Interviewer: The target is a transpeptidase from Alphaproteobacteria, possibly one domain of the full protein. Its sequence is: MHIFVKNKNLYIDNYRLKCAIGKRGISRKKKEGDKITPQGKFKIKAILYRKDRVLLNNTKITKLVINKRMGWCDDPMSIDYNKLIIFPQKYHAEKLYRSDNIYDIVLVLNYNTSPIIKNRGSAIFIHIAKRKYESTLGCVAVSKKDLKMIVKKINKSTVVHIS
The binder is a nanobody, numbered sequentially along the chain shown. The starting sequence is: QVQLVESGGGLVQAGGSLRLSCAASGFTLSNTYFRWYRQAPGKEREWVAAIYWSGGSSYYADSVKGRFTISRDNAKNTVYLQMNSLKPEDTAVYYCNVVRQLGTLELIEYWGQGTQVTVSA

The predicted pose of the binder on its target:
């Protein structure tokens, strides 16, 4: 199946869903922190979720439970750049266990993972949007309701097209 | 088979020193990081110190900075915790922990059996 992200819309099956994207829009991502949502074709590597906040049954992609020690390394100096890590550790990493709800469900896209190129961008996810769909730092964000629907439909062969 | 074997615990008077060892076997160390945790009776396990195997970068919990030193010996596949100026509040079971990074999302965490450290007043 195919998911299409164009500007601030996400298309899946017959649905057109509102989404947020990086503050600097969609183009070729060149460095960590450039606020660009990377154009391209991506696979979904896994679903990360808060087991204490959401129920995700019968998914067709690997799920990982987010716990308080989990982070995503966005420090280009780290050997673990753009990888899941367990706190504490020396290098900067984004905390996955948040007080807000934006990481209650996370789809990990395979951007910059095979191979990982340092400083070319990290942590490109599809996650839950803030209430007003504020721009992201490069992720794609949709409502919690919409992301729950997406999770039910996706599988290991799903391609996410960002253009 | 992965093994972590701690040693060097014991009874020591306040102000004294101990050196804990964690001998590692059964896995490739080049992309791992080692940590020491401790758990006092009735308390949650807390982090103490960590070292990246590659490069040897180390860092510490505030409660032990300046007193404890974590180090590694590449030839022996061993991590050490040198504990100086010991206090009664350092009394705990000390655990060696290692995290292996096998890929973007593939982490494996291993724990040793623990070694008791008792610091008398």
């Amino acid at each position: 199946m195919h998911i299409f992200v164009k500007n601030k819309n996400l298309y899946i099956d017959n649905y057109r869903l509102k989404c947020a994207i990086g503050k600097r829009g969609i183009s070729r991502k060149k460095k960590e922190g450039d606020k660009i949502t990377p154009q391209g074709k991506f696979k979904i590597k896994a679903i990360l979720y808060r087991k204490d906040r959401v129920l995700l049954n019968n998914t067709k992609i690997t799920k990982l439970v987010i716990n308080k020690r989990m982070g995503w390394c966005d420090d280009p100096m780290s050997i673990d750049y753009n990888k899941l890590i367990i706190f504490p550790q020396k290098y900067h990493a984004e905390k996955l266990y948040r007080s807000d709800n934006i990481y209650d469900i996370v789809l990990v896209l395979n951007y910059n993972t095979s191979p990982i190129i340092k400083n070319r961008g990290s942590a490109i996810f599809i996650h839950i949007a803030k209430r007003k769909y504020e721009s992201t730092l490069g992720c794609v964000a949709v409502s919690k309701k919409d992301l729950k629907m997406i999770v039910k439909k996706i599988n290991k062969s799903t391609v996410v097209h960002i253009s | 088979q992965v093994q972590l074997v701690e040693s060097g615990g014991g009874l020591v008077q306040a102000g004294g020193s101990l050196r804990l060892s964690c001998a590692a076997s059964g896995f490739t160390l080049s992309n791992t990081y080692f940590r020491w945790y401790r758990q006092a009776p009735g308390k949650e396990r807390e982090w103490v110190a960590a070292i990246y195997w590659s490069g040897g970068s180390s860092y510490y919990a505030d409660s032990v900075k300046g007193r404890f030193t974590i180090s590694r010996d590449n030839a022996k596949n061993t991590v050490y915790l040198q504990m100086n100026s010991l206090k009664p509040e350092d009394t705990a079971v000390y655990y060696c922990n290692v995290v292996r990074q096998l890929g973007t999302l593939e982490l494996i965490e291993y724990w040793g059996q623990g070694t008791q450290v008792t610091v008398s007043a």
What does the binding site look like?

Designer: It joins a greasy stretch of strands, including the target's L64, W72, L84, I85 and I86, to a loop running from F87 to Y91. The target's K45, R69, K83 and K90 add positive charge. In the starting model, the binder's CDR3 lies along the strands, while CDR2 reaches the loop. Structures and binding changes here are all computed; none has been measured.

Interviewer: The first step is E to D at position 109, in CDR3. What happens?

Designer: The mutation is expected to hurt badly, so the parent sequence stays as it is. The binder's E109 forms a salt bridge with the target's R69. D keeps the negative charge but is shorter, and the model no longer places it confidently. Perhaps it cannot reach R69 as well.

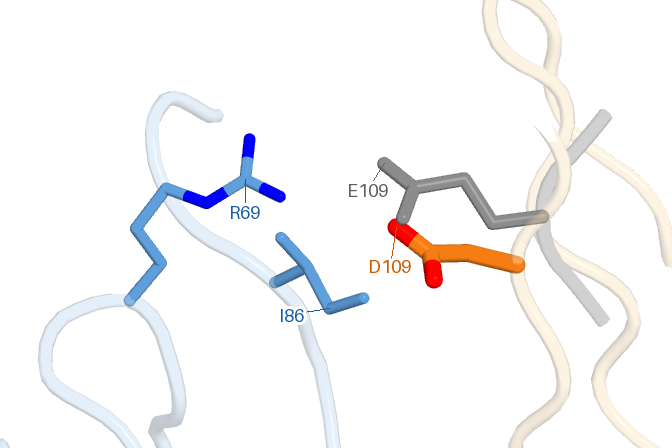
E to D at position 109, near the target's R69 and I86; old side chain gray, new one orange, target residues blue. These views use one predicted model apiece and draw its polar contacts as dashes; the discussion ignores those that don't recur across predictions.

Interviewer: Next, Y to L at position 52, in CDR2?

Designer: This one ranks better and becomes the parent sequence. That is surprising locally: Y52 packs against the target's Y91, and L52 has no steady contact. Elsewhere, the binder's Y33 now packs on the target's Q89 and hydrogen-bonds to the backbone of K90, while Y37 hydrogen-bonds to R69. Those gains may outweigh the loss.

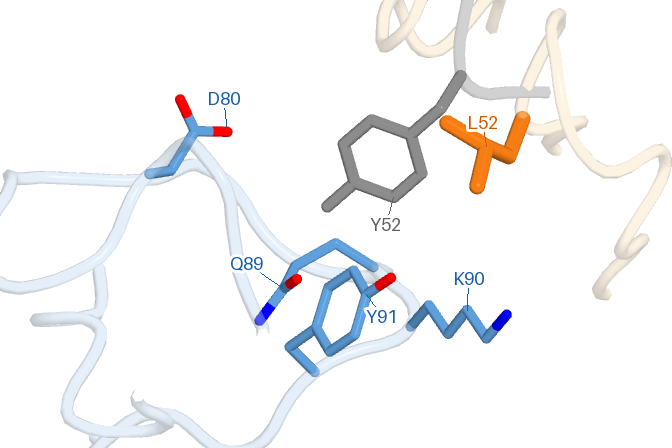
Y to L at position 52, with the target's D80, Q89, K90 and Y91.

Interviewer: Then three mutations together: Y to L at position 59, G to Y at position 103 and T to L at position 104.

Designer: Together they rank worse, and the parent sequence is kept. L59 still packs on the target's P88 but trades K90 for Q89. Y103 finds no steady contact. L104 keeps its backbone hydrogen bond with L84 and its packing on K45, but swaps W72 for K83 and T113. The blame can't be divided among the three.

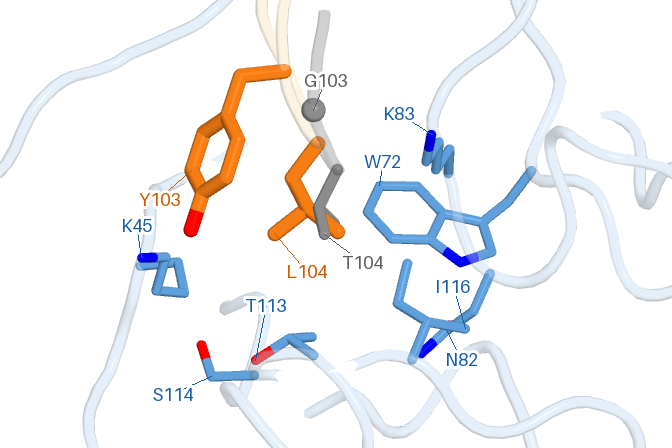
T to L at position 104 and G to Y at position 103, near the target's K45, W72, K83 and T113.

Interviewer: What about Y to S at position 33, G to T at position 55, S to T at position 58 and T to N at position 104?

Designer: The set ranks far worse and is dropped. S33 loses Y33's contacts with the target's Q89 and K90. N104 gives up packing on K45 and W72 for a hydrogen bond to K45 and packing on K83. Positions 55 and 58 touch nothing steadily before or after. Swapping greasy contact for polar groups may be part of the cost, but no single mutation is isolated.

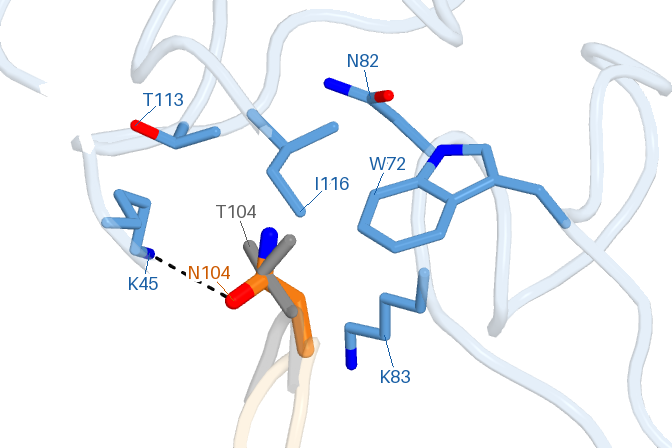
T to N at position 104, with the target's K45, W72, K83 and T113.

Interviewer: Now a single mutation in CDR1: Y to N at position 33.

Designer: It is expected to hurt badly, leaving the parent sequence unchanged. Y33 was packing on the target's Q89 and bonding to the backbone of K90; N33 does neither. The neighboring N31 also loses its contact with I79. N is smaller and lacks the aromatic ring, which probably matters while position 52 is only an L.

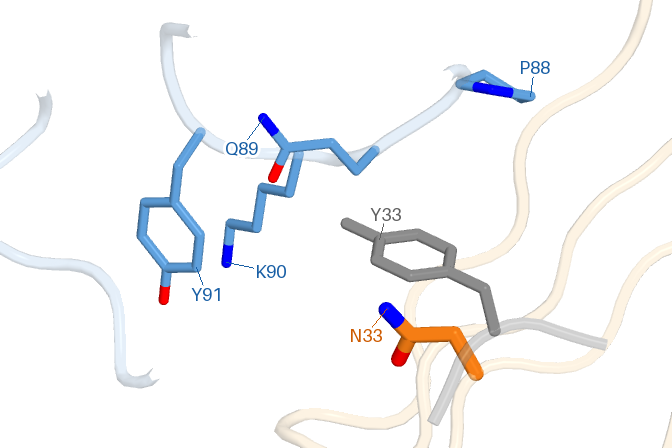
Y to N at position 33, beside the target's P88, Q89, K90 and Y91.

Interviewer: Four CDR3 mutations follow: V to F at position 99, L to W at position 105, L to Y at position 107 and E to V at position 109.

Designer: As a group they rank far worse, so none is carried forward. The model gives no trustworthy placement for the new side chains. In the parent, V99 packs on the target's I86, L105 sits among K45, L64, W72 and L84, L107 covers L84 to I86, and E109 pairs with R69. Added bulk and a lost charge are both plausible causes.

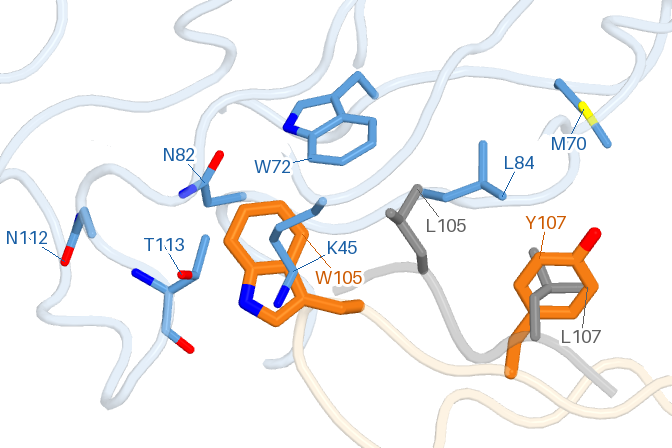
L to W at position 105 and L to Y at position 107, laid onto the earlier design's pose, near the target's K45, W72 and L84.

Interviewer: And R to Y at position 35, T to E at position 104 and L to Q at position 105?

Designer: The combination is expected to hurt badly; the parent sequence stands. R35 had bonded to the target's backbone at I86 and P88, and T104 and L105 had packed on K45 and W72. None of the replacements is placed confidently. Putting polar or charged groups against a greasy surface is a likely problem, though the three can't be separated.

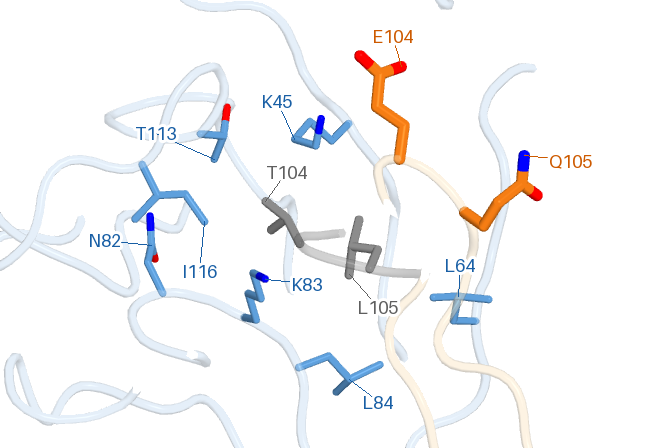
T to E at position 104 and L to Q at position 105, laid onto the earlier design's pose, near the target's K45, L64 and L84.

Interviewer: The next step takes L back to Y at position 52, with T to V at position 104 and I to E at position 108.

Designer: That trio ranks better, giving a new parent sequence. Y52 now packs on the target's I79 and Y91 and hydrogen-bonds to Q89. V104 keeps T104's contacts with K45, W72 and the L84 backbone, and adds T113. E108 has no steady contact. The extra greasy contact from V may help, but the credit is shared.

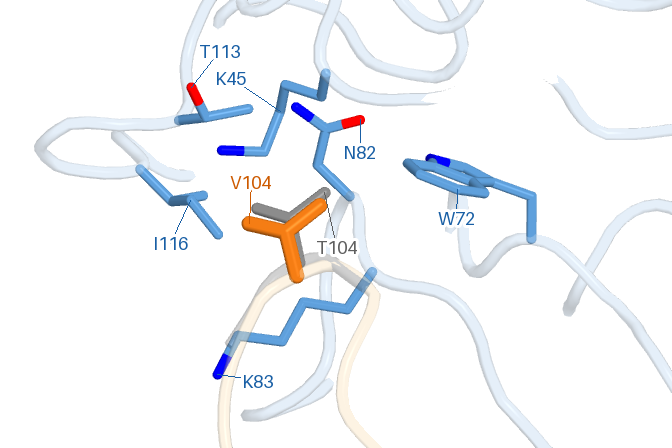
T to V at position 104, with the target's K45, W72 and T113.

Interviewer: With that background, Y to N at position 33 is tried again. Same result?

Designer: No, this time it ranks better and is carried forward. N33 again has no steady contact, giving up Y33's packing on the target's Q89 and its bond to the P88 backbone. Y52 even loses some contacts, while Y59 gains packing on P88. The contacts don't explain the improvement. Having Y at position 52 may make Y33 dispensable, but positions 104 and 108 differ too.

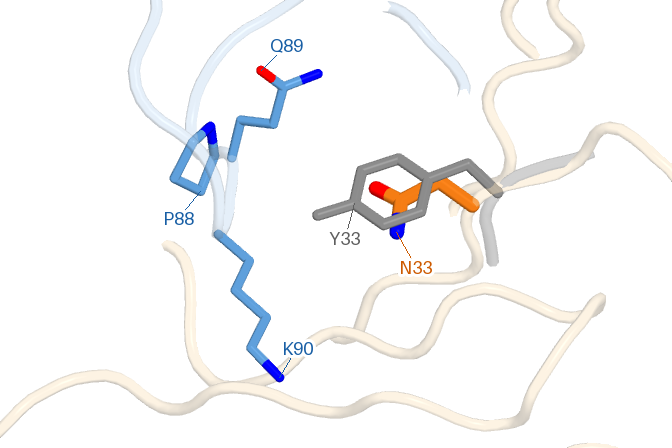
Y to N at position 33, near the target's P88, Q89 and K90.

Interviewer: Next come R to K at position 35, Y to D at position 52, Y to F at position 59 and L to W at position 105.

Designer: These rank far worse together, and the parent sequence remains. All four positions touch the target beforehand: R35 at the backbone from I86 to P88, Y52 at Y91, Y59 at P88 to K90, and L105 in its greasy patch. Afterward, none has a confident placement. Disturbing so many contacts at once may be enough, whichever matters most.

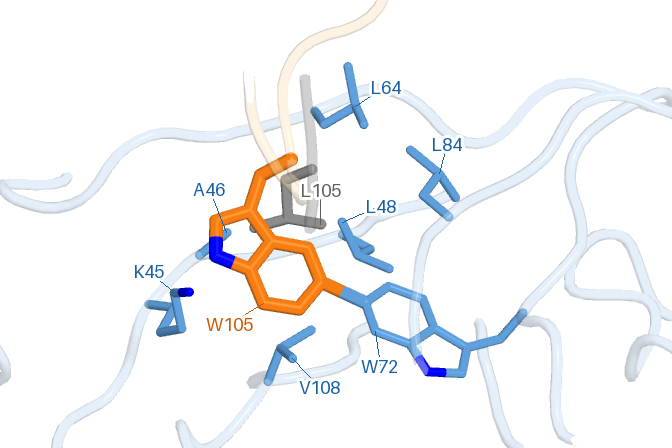
L to W at position 105, among the target's K45, L64, W72 and L84.

Interviewer: Then F to M at position 34, G to T at position 55, R to E at position 100 and L to I at position 107?

Designer: This group ranks better and becomes the parent sequence. I107 keeps L107's packing on the target's L84, I85 and I86, as one might expect of a similar greasy side chain. The other three make no steady contact. Y52, though unchanged, gains a hydrogen bond to Q89 and contacts with K90. Which mutation is responsible stays open.

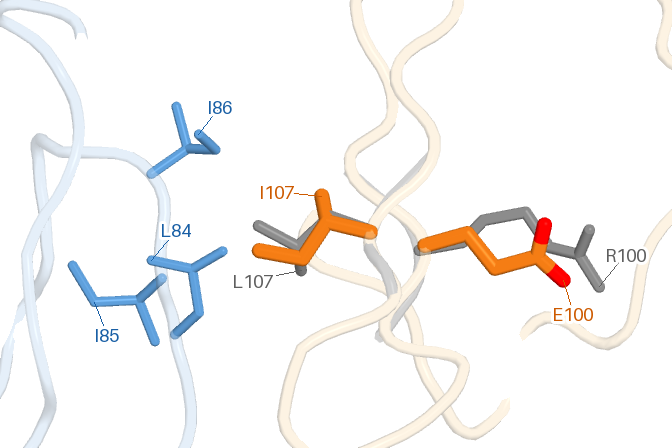
L to I at position 107 and R to E at position 100, near the target's L84, I85 and I86.

Interviewer: Position 52 alone now: Y to H.

Designer: The change is expected to hurt badly, and it is rejected. Y52 touches the target's I79, Q89, K90 and Y91; H52 keeps only I79. H is aromatic too, but smaller, so it probably covers less of the loop.

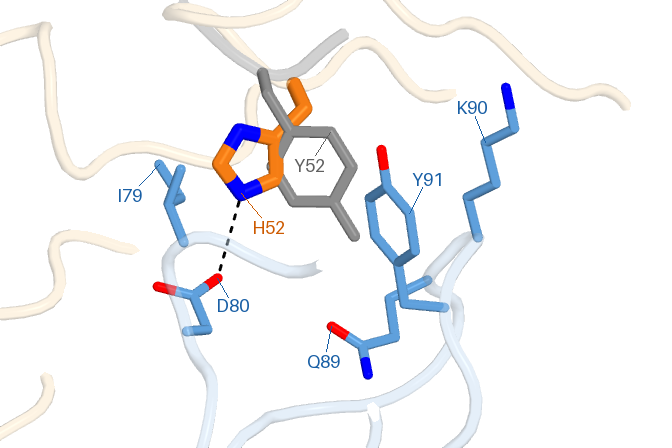
Y to H at position 52, with the target's I79, Q89, K90 and Y91.

Interviewer: And Y to W at position 59, also in CDR2?

Designer: It ranks worse, though not drastically, and the parent sequence holds. W59 still packs on the target's P88, Q89 and K90, but loses the hydrogen bond to the P88 backbone. Y52 also loses its contacts with K90. Aromatic bulk alone apparently doesn't replace Y's hydroxyl group.

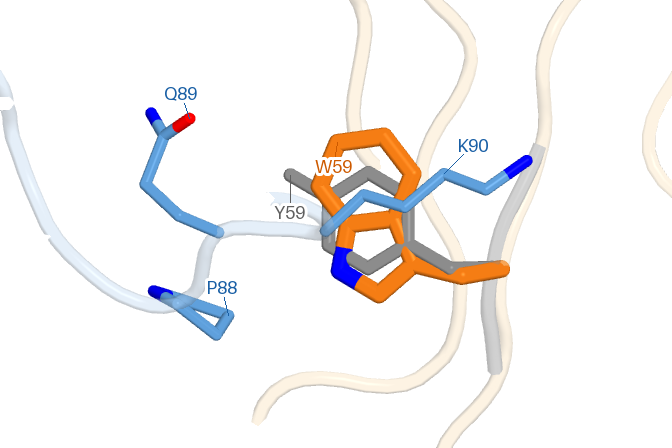
Y to W at position 59, beside the target's P88, Q89 and K90.

Interviewer: What of S to G at position 54, Y to F at position 59, L to F at position 105 and I to F at position 107?

Designer: The four together rank far worse and go no further. None is placed confidently. F59 lacks the hydroxyl of Y59, and two larger aromatic rings replace L105 and I107 against the target's strands. Poor fit there is a reasonable guess, not an isolated cause.

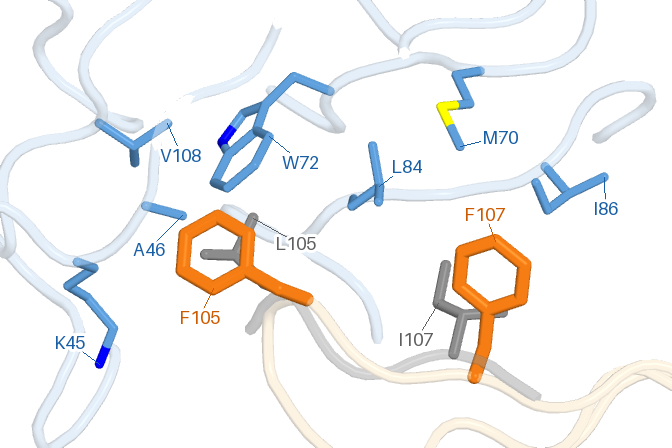
L to F at position 105 and I to F at position 107, near the target's K45, W72, L84 and I86.

Interviewer: Finally, Y to H at position 59?

Designer: It is expected to hurt badly, so the parent sequence is kept. H59 still packs on the target's Q89 and K90 and bonds to the K90 backbone, but loses P88 entirely. Y52 again loses K90. The smaller ring may not span the same stretch of loop.

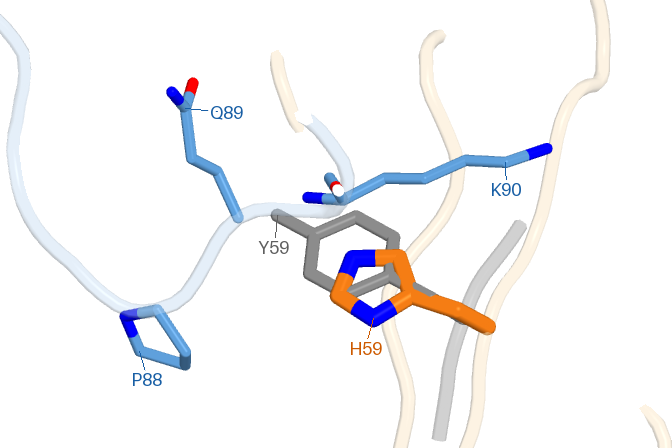
Y to H at position 59, with the target's P88, Q89 and K90.

Interviewer: So which design ends up best?

Designer: The one from the step that brought in M34, T55, E100 and I107. It also carries N33, V104 and E108, has its original Y at position 52, and ranks far better than the start. Its sequence is: QVQLVESGGGLVQAGGSLRLSCAASGFTLSNTNMRWYRQAPGKEREWVAAIYWSTGSSYYADSVKGRFTISRDNAKNTVYLQMNSLKPEDTAVYYCNVVEQLGVLEIEEYWGQGTQVTVSA

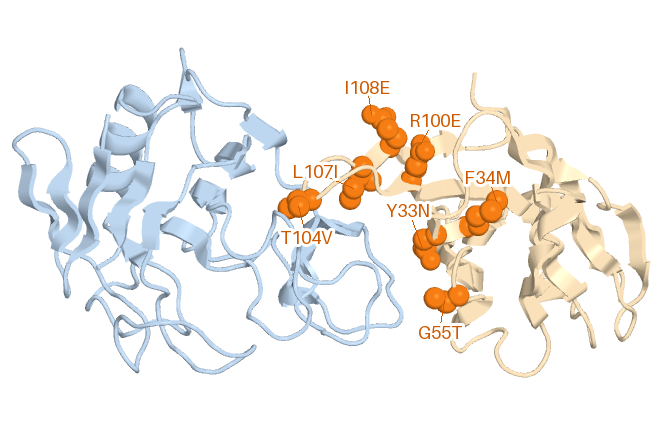
The whole final complex, target pale blue and binder pale orange, with side chains that differ from the start as orange spheres.

Interviewer: What does this target want from a binder?

Designer: The predictions favor a greasy CDR3 along the target's strands: L at position 105, L or I at position 107, and V at position 104. Larger aromatics at 105 and 107, and polar or charged groups at 104 and 105, appear only in losing combinations, so that advice is tentative. E at position 109 has firmer support, since even D is expected to hurt badly on its own.

Against the target's loop, Y at position 59 is the best choice seen: W and H each rank worse alone. Y at position 52 suits the final background, where H ranks far worse, although L helps early on. Position 33 also depends on its surroundings, so it is worth retesting whenever its neighbors change. R35 sits close to the target's R69, yet bonds to the backbone from I86 to P88. It is replaced only in losing groups, so keeping it is the cautious choice.